# Reading a Greasy Groove with a Charged Rim

## The site and the starting design

A binder for this target faces a mixed surface. Helices offer a broad oily face, a neighbouring loop adds more oily and aromatic side chains, and charged residues stand around the edge. Oily side chains must fill the groove without clashing, while polar ones must meet the rim without burying an unpaired charge.

The target is a DUF3077 domain-containing protein, and the sequence shown may be only one domain of it.

Target sequence: MNNTSPPQLSNLKTVGLTTFLYCSERPLFQVCPGLPIGDALAQASDLLSLAKAFAEDAAYSKDSDRHAWAAHYLTAMGKAVVDDVVQALAA

The binder is a 69-residue minibinder, built from helices.

Starting design: MSKLKFLKELFDDLVEDDDLAKKLAEEVLKSNPDKFQKFYNYAKSKGISEKDIYALIVLLGVYLQYYNN

The predicted pose of the binder on its target:
Amino acid sequence: MNNTSPPQLSNLKTVGLTTFLYCSERPLFQVCPGLPIGDALAQASDLLSLAKAFAEDAAYSKDSDRHAWAAHYLTAMGKAVVDDVVQALAA
Amino acid sequence: MSKLKFLKELFDDLVEDDDLAKKLAEEVLKSNPDKFQKFYNYAKSKGISEKDIYALIVLLGVYLQYYNN
Repeated sequence: MNNTSPPQLSNLKTVGLTTFLYCSERPLFQVCPGLPIGDALAQASDLLSLAKAFAEDAAYSKDSDRHAWAAHYLTAMGKAVVDDVVQALAA
Repeated sequence: MSKLKFLKELFDDLVEDDDLAKKLAEEVLKSNPDKFQKFYNYAKSKGISEKDIYALIVLLGVYLQYYNN
């Protein structure tokens, strides 16, 4: 077969330098290093799907503060995963 | 997908059952007491009620256990 392989995305892993959920200026958690980026992006998709559901509940004014906080924290986690994958791709 | 529905329903149930939320949040705190205690204190300083903080701790802790050690 004479095709060159596409970029080897399946070999890229999360860097693990991206942090999230801050107490003041100090991060409490960080992205787990060494995850295949496909798995990491699947996790980010799950986090954003859950955040979307909580944000919708907040928009209907049912328990809006608690659901908005849940959406906020889940979004922060999903963003951190995406940012870490972006770093892996830039390497 | 069923994990996500479970987590959302769990959170909704916990905000209605303070005793369960506290009991489960204490189990999550045992797994990483330094980080989750700091989360609790900071969330409380932002004005989030204790019952909602317990529910948030369970949500975050169970999610992290599903997807990480």

All structures and outcomes here are computed by a model; none is measured.

On the target, L47, L50, F54, W69, A70, Y73, L74 and M77 form the helical face, and F20, L21, C23, L28 and F29 belong to the loop. D46, D57 and R66 supply charge. The binder meets them with helices 1, 3 and 4. Each variant below is built on the working design, the best so far.

## Helix 1 and the charged rim

The first variant carries L7Y, K8R, F39L and Y63W. In the binder's helix 1, L7 touches target L50, while K8 lies against A53 and F54 and forms a salt bridge with D57. F39, in helix 3, meets L28 and Y73; Y63, in helix 4, meets L47 and M77. Together the edits are predicted to be harmful, and the working design stays. The model no longer places the binder with confidence, so no new contacts can be read. Crowding from the larger Y7 and W63 is one possible cause.

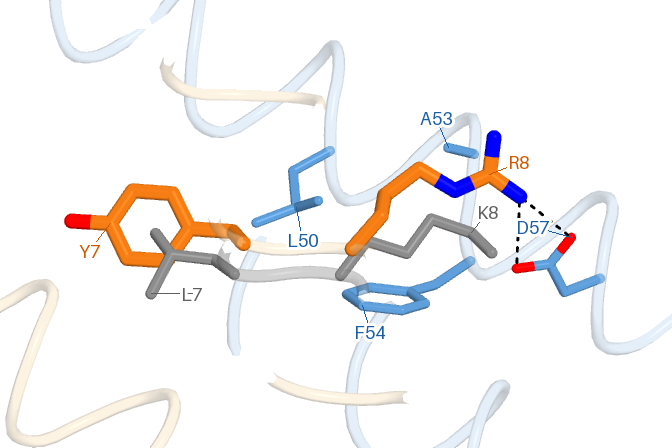
Edits L7Y and K8R near target L50, A53, F54 and D57, with old side chains gray, new ones orange and target residues blue. In every panel, a dashed line is a polar contact in that particular model; the text follows the consensus of the predictions, so the two can differ.

The next variant pairs E16D with D52Y. Binder residues E16 (helix 1) and D52 (helix 4) both form salt bridges with target R66, and E16 also sits near the like-charged D63. The pair is predicted to destabilize the complex severely, so it is dropped. The placement is again uncertain. D52Y removes a negative charge that had faced R66, which probably contributes.

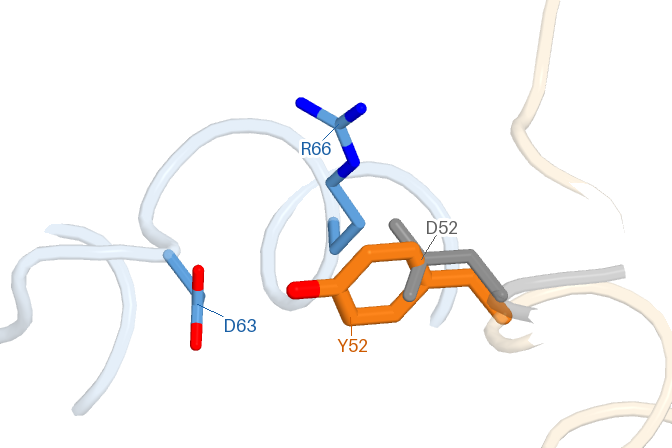
Edit D52Y beside target D63 and R66.

K8T and Y42E come together next. K8 has the contacts already described; Y42, in helix 3, touches target Y22, C23 and S24. The variant is expected to be harmless, with no real change, and the working design is kept. T8 holds only F54, giving up the salt bridge with D57, while E42 keeps Y22 and C23. Either these losses matter little or the two edits offset each other.

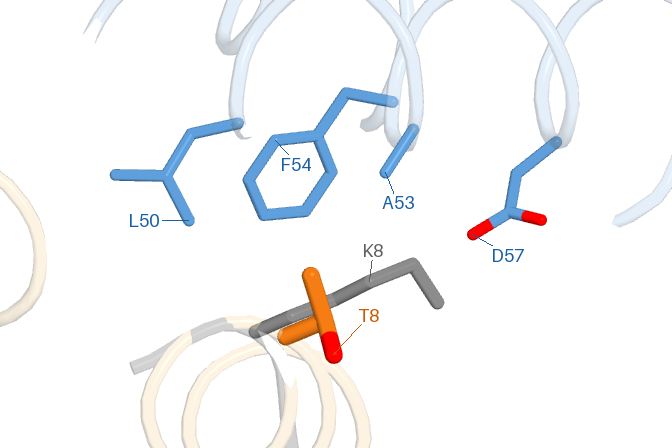
Edit K8T near target L50, A53, F54 and D57.

## The F29 loop and the W69 edge

This variant combines K35Q and K51L. K35, in helix 3, lies on target L28 and F29, and its side chain hydrogen-bonds to the backbone of L28. K51, in helix 4, has no steady target contact. The variant is predicted to bind more tightly and becomes the working design. Q35 now rests on F29 without the hydrogen bond, and L51 still has no steady contact. A neutral side chain may suit this oily loop better than lysine, but K51L could also contribute.

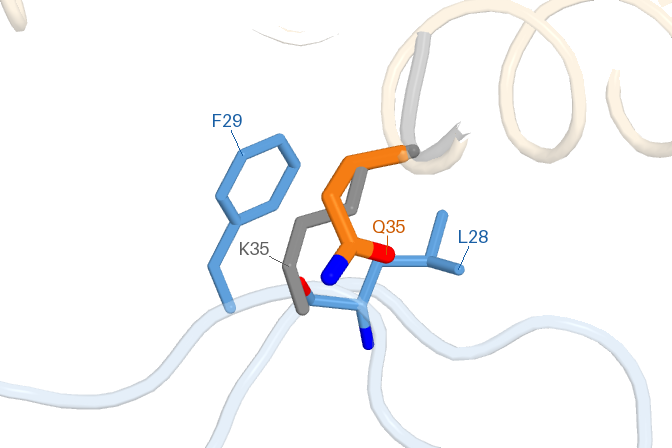
Edit K35Q near target L28 and F29.

Q35W, I48V and D52E follow. Q35 touches F29, I48 in the loop before helix 4 touches W69, and D52 pairs with R66. The variant is predicted to be strongly harmful and is not carried forward. No trustworthy placement remains. D52E keeps the negative charge, so charge loss cannot be the explanation here; the much larger W35 may crowd the loop.

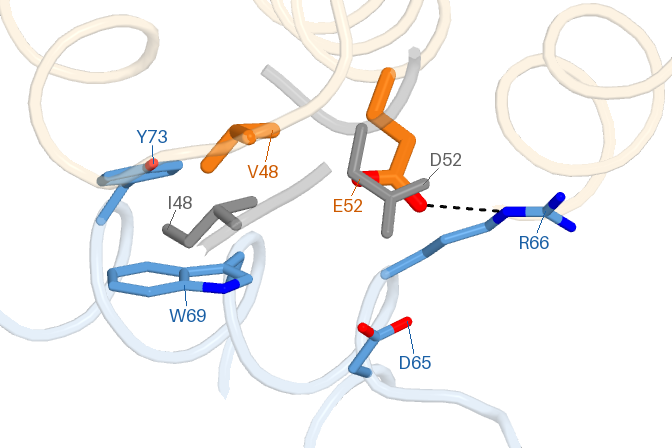
Edits I48V and D52E near target D65, R66, W69 and Y73.

Another variant holds F11M, I48K and D52W. F11, in helix 1, spans target F54, R66, H67 and A70; I48 and D52 meet W69 and R66 as before. This set is expected to hurt badly, leaving the working design unchanged. The predicted placement is unreliable. Losing the aromatic ring of F11 and the charge of D52 may both weaken the fit, but the edits cannot be separated.

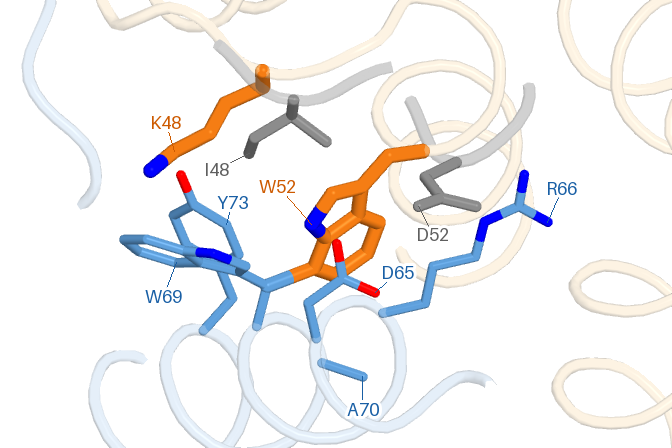
Edits I48K and D52W near target D65, R66, W69, A70 and Y73.

## The helix 4 face

The next edits are S2N, L60I and Y63V. S2, in helix 1, has no steady target contact. In helix 4, L60 touches Y73 and Y63 touches L47 and M77. The variant is predicted to be helpful and becomes the working design. N2 remains without contact, I60 reaches L21 and M77 as well as Y73, and V63 keeps both of its neighbours. The wider oily contact of I60 is a plausible reason, though the edits arrive together.

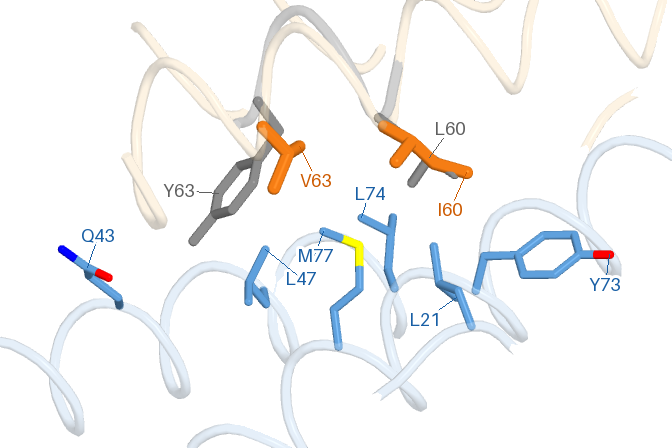
Edits L60I and Y63V near target L21, Q43, L47, Y73, L74 and M77.

L7R, V15I, L56F and L59F are then tried. L7 touches L50 and V15 touches R66, both from helix 1. In helix 4, L56 sits among W69, A70 and Y73, and L59 among F54, A70 and L74. The variant is predicted to bind far more weakly and is set aside. Its placement is not dependable enough to read contacts. R7 would bring charge to oily L50, while two added rings may overfill the groove.

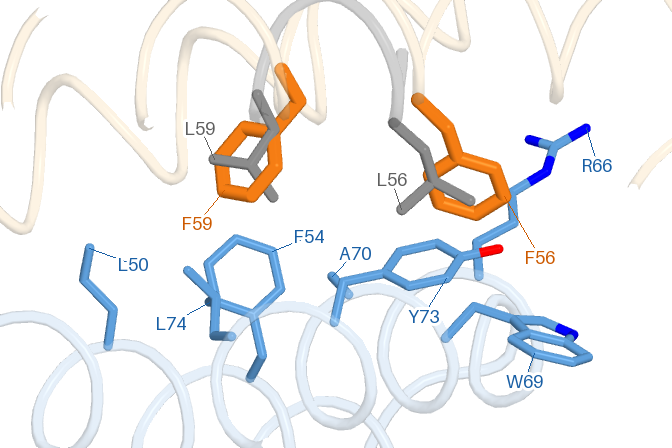
Edits L56F and L59F near target L50, F54, R66, W69, A70, Y73 and L74.

L56I is next joined by L64V. L56 has the contacts just given, and L64, also in helix 4, touches F20, F29 and M77. Together they are predicted to be severely harmful, so the working design stands. I56 loses A70, V64 keeps only F29, and binder K46 lets go of W69. D18 gains a salt bridge with R66, without rescuing the variant. Thinner oily contact is the likely reason.

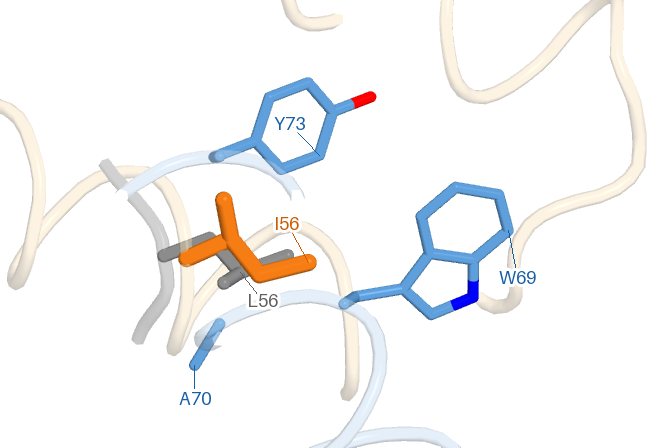
Edit L56I near target W69, A70 and Y73.

L4I, Q35L and V63F form the next set. L4, in helix 1, touches D46; Q35 now lies on L28 and F29; V63 touches L47 and M77. The variant is expected to destabilize the complex greatly and is discarded. The binder shifts on the target. I4 gains S49 and L50, L35 keeps only F29, and F63 trades M77 for D46. The bulk of F63 may help push the binder out of place.

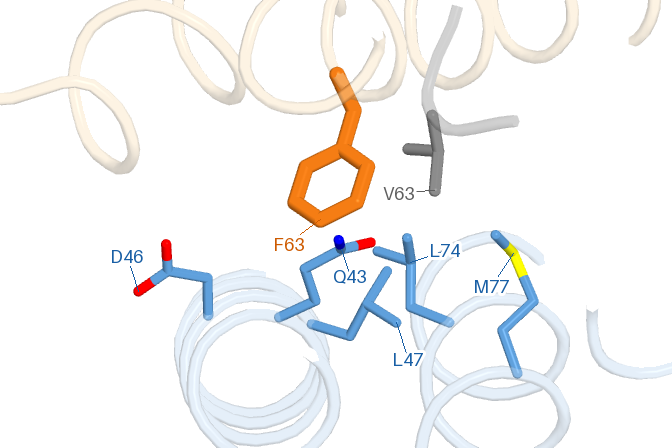
Edit V63F near target Q43, D46, L47, L74 and M77.

## Around both ends of the groove

L4F, F11I, Q35K and K38E come next. L4 touches D46, F11 spans F54, R66, H67 and A70, Q35 lies on L28 and F29, and K38 in helix 3 touches L28. This variant is predicted to be very harmful, and nothing is carried forward. F4 gains L50, K35 regains the hydrogen bond to the backbone of L28, and E38 adds C23 and a salt bridge with R26. But I11 keeps only F54, which suggests that those gains do not make up for the lost ring.

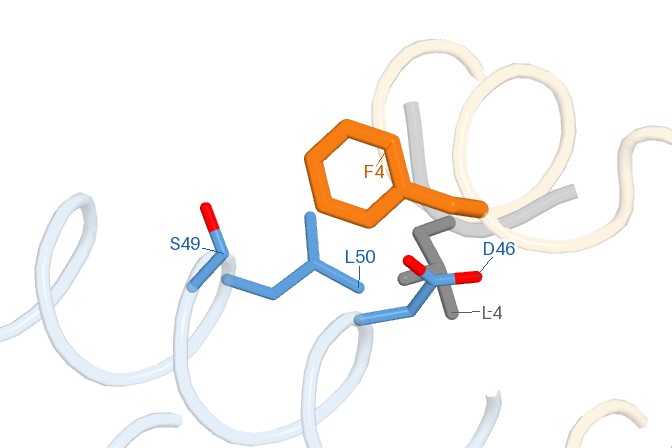
Edit L4F near target D46, S49 and L50, with the old binder laid onto the new pose.

Q35V and I48W are paired in another variant. Q35 rests on L28 and F29, and I48 on W69. The prediction is a large loss of binding, so the working design remains. Yet V35 and W48 keep those very contacts. The losses lie elsewhere: N32 leaves F29, Y42 leaves S24 and K46 leaves W69. These changes do not clearly explain so large a drop.

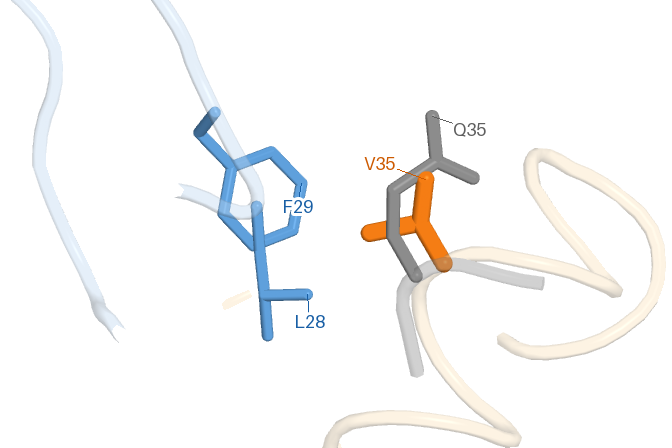
Edit Q35V near target L28 and F29.

N32L, F36L, K38F and L56S are tested together. N32, in the loop before helix 3, and F36, in helix 3, both touch F29; K38 touches L28; L56 touches W69, A70 and Y73. The set is predicted to hurt binding heavily and goes no further. L32 loses steady contact, L36 keeps F29, and F38 adds C23 and R26. S56 retains only Y73, as might be expected of a small, polar residue in an oily pocket.

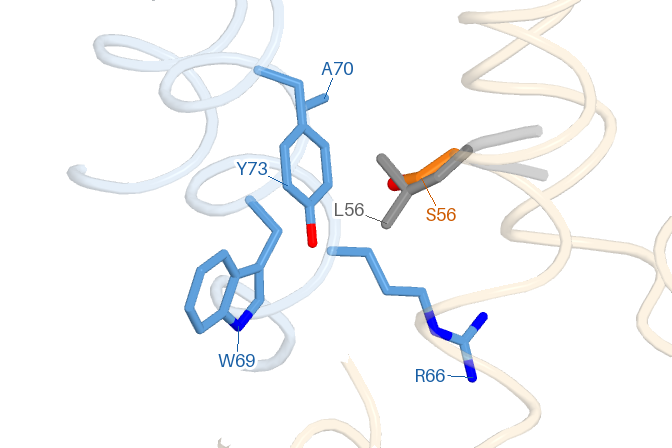
Edit L56S near target R66, W69, A70 and Y73.

## Helix 4 and its helix 1 partner

Q35K, L56I, I60F and V63Y make up the next variant. Q35 touches L28 and F29; L56 touches W69, A70 and Y73; I60 touches L21, Y73 and M77; V63 touches L47 and M77. It is predicted to be markedly destabilizing, and the working design is retained. K35 regains its hydrogen bond to the L28 backbone, F60 keeps all its neighbours, and Y63 adds a hydrogen bond to Q43. I56 again misses A70. Added hydrogen bonds evidently do not compensate for whatever is lost in fit.

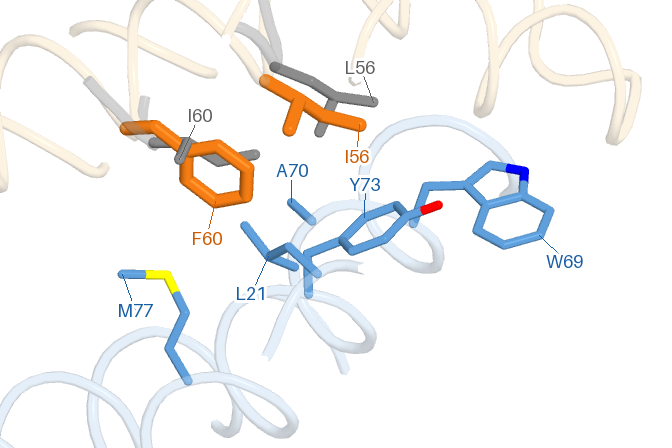
Edits L56I and I60F near target L21, W69, A70, Y73 and M77.

F11L, L56I and V63A follow. F11 spans F54, R66, H67 and A70, L56 sits among W69, A70 and Y73, and V63 meets L47 and M77. The variant is expected to bind much more weakly and is rejected. L11 keeps only F54, I56 loses A70, and A63 merely grazes its two neighbours. Smaller side chains probably leave the groove underfilled.

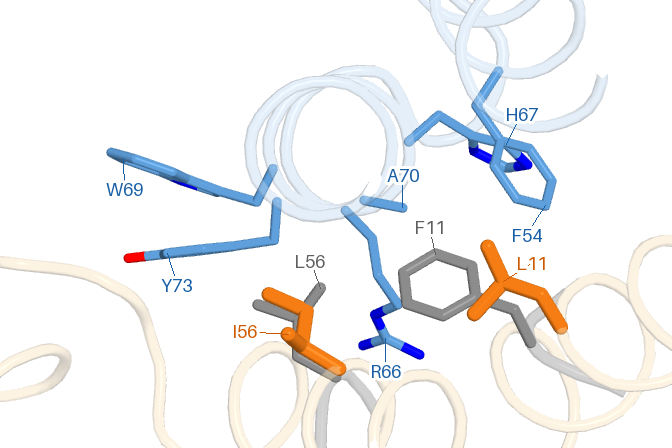
Edits F11L and L56I near target F54, R66, H67, W69, A70 and Y73.

F11M, F36L, L59V and L64A are combined next. F11 has the same four neighbours; F36 touches F29; L59 touches F54, A70 and L74; L64 touches F20, F29 and M77. A strongly harmful effect is predicted, and the working design is unchanged. No confident arrangement survives to inspect. The set removes two rings and trims two oily side chains, so lost packing is a reasonable inference.

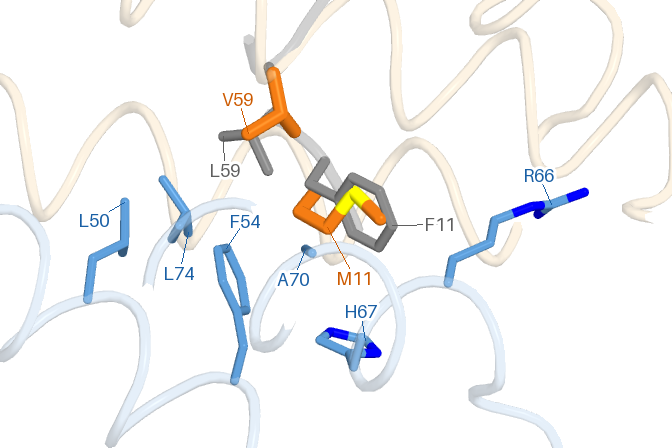
Edits F11M and L59V near target L50, F54, R66, H67, A70 and L74.

## Helix 3 against the loop

This variant brings N32Y, D34E, K38I and K46Q. N32 touches F29, K38 touches L28, and K46 touches W69; D34, in helix 3, has no steady target contact. The variant is predicted to stabilize the complex and becomes the working design. Y32 keeps F29, I38 touches both C23 and L28, and E34 still has no steady contact. Q46 loses W69, and F39 exchanges L28 for C23. Oily I38 plausibly suits C23 and L28 better than lysine, but no edit is isolated.

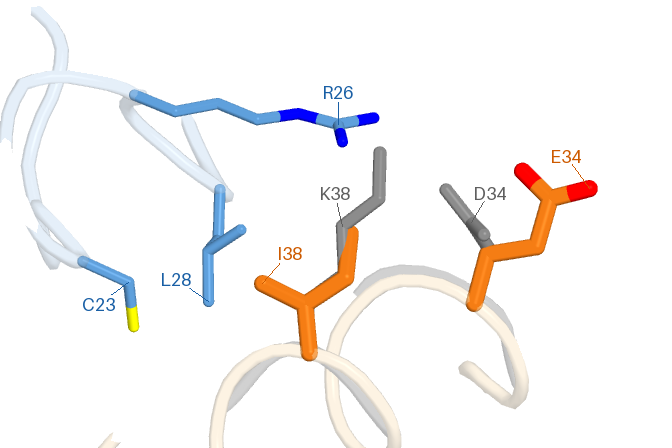
Edits D34E and K38I near target C23, R26 and L28.

## What this target wants from a binder

The design with these four edits is the best overall, and is predicted to bind far more tightly than the starting one.

Final design: MNKLKFLKELFDDLVEDDDLAKKLAEEVLKSYPEQFQIFYNYAKSQGISELDIYALIVLIGVVLQYYNN

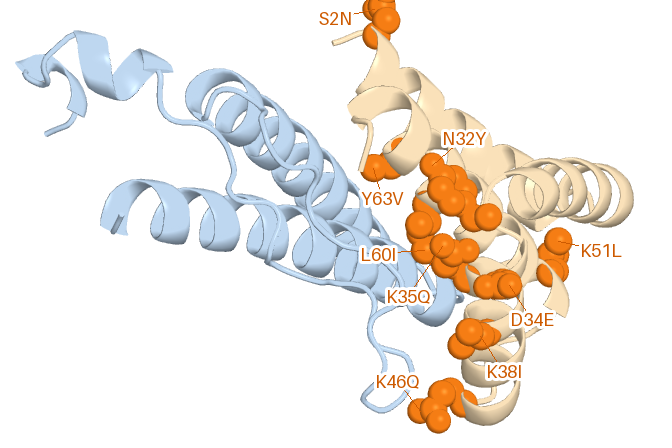
The whole final complex, with target pale blue, binder pale orange and side chains that differ from the start shown as orange spheres.

The predictions favor a well-filled oily core. Binder F11 covers F54, R66, H67 and A70, and every variant replacing it with methionine, leucine or isoleucine fares far worse. L56, facing W69, A70 and Y73, shows the same pattern with isoleucine, phenylalanine and serine; L59 and L64 also appear best left as leucine. Because these edits always come with others, each lesson is a strong hint, not proof.

Shape matters beside L47, L21 and M77, where V63 and I60 serve the final design. Larger residues at 63, or alanine there, appear only in losing variants.

Near the loop, Q35 suits L28 and F29 better than any substitute tried, though never in isolation. Y32 and I38 add aromatic and oily contact, while phenylalanine or glutamate at 38 appears only in poor sets.

At the rim, D52 facing R66 is worth keeping: even glutamate accompanies a large loss. K8 looks more forgiving, since threonine is tolerated alongside Y42E. Above all, avoid trading core fit for an extra hydrogen bond or salt bridge; several variants gain one and are still predicted to bind far more weakly.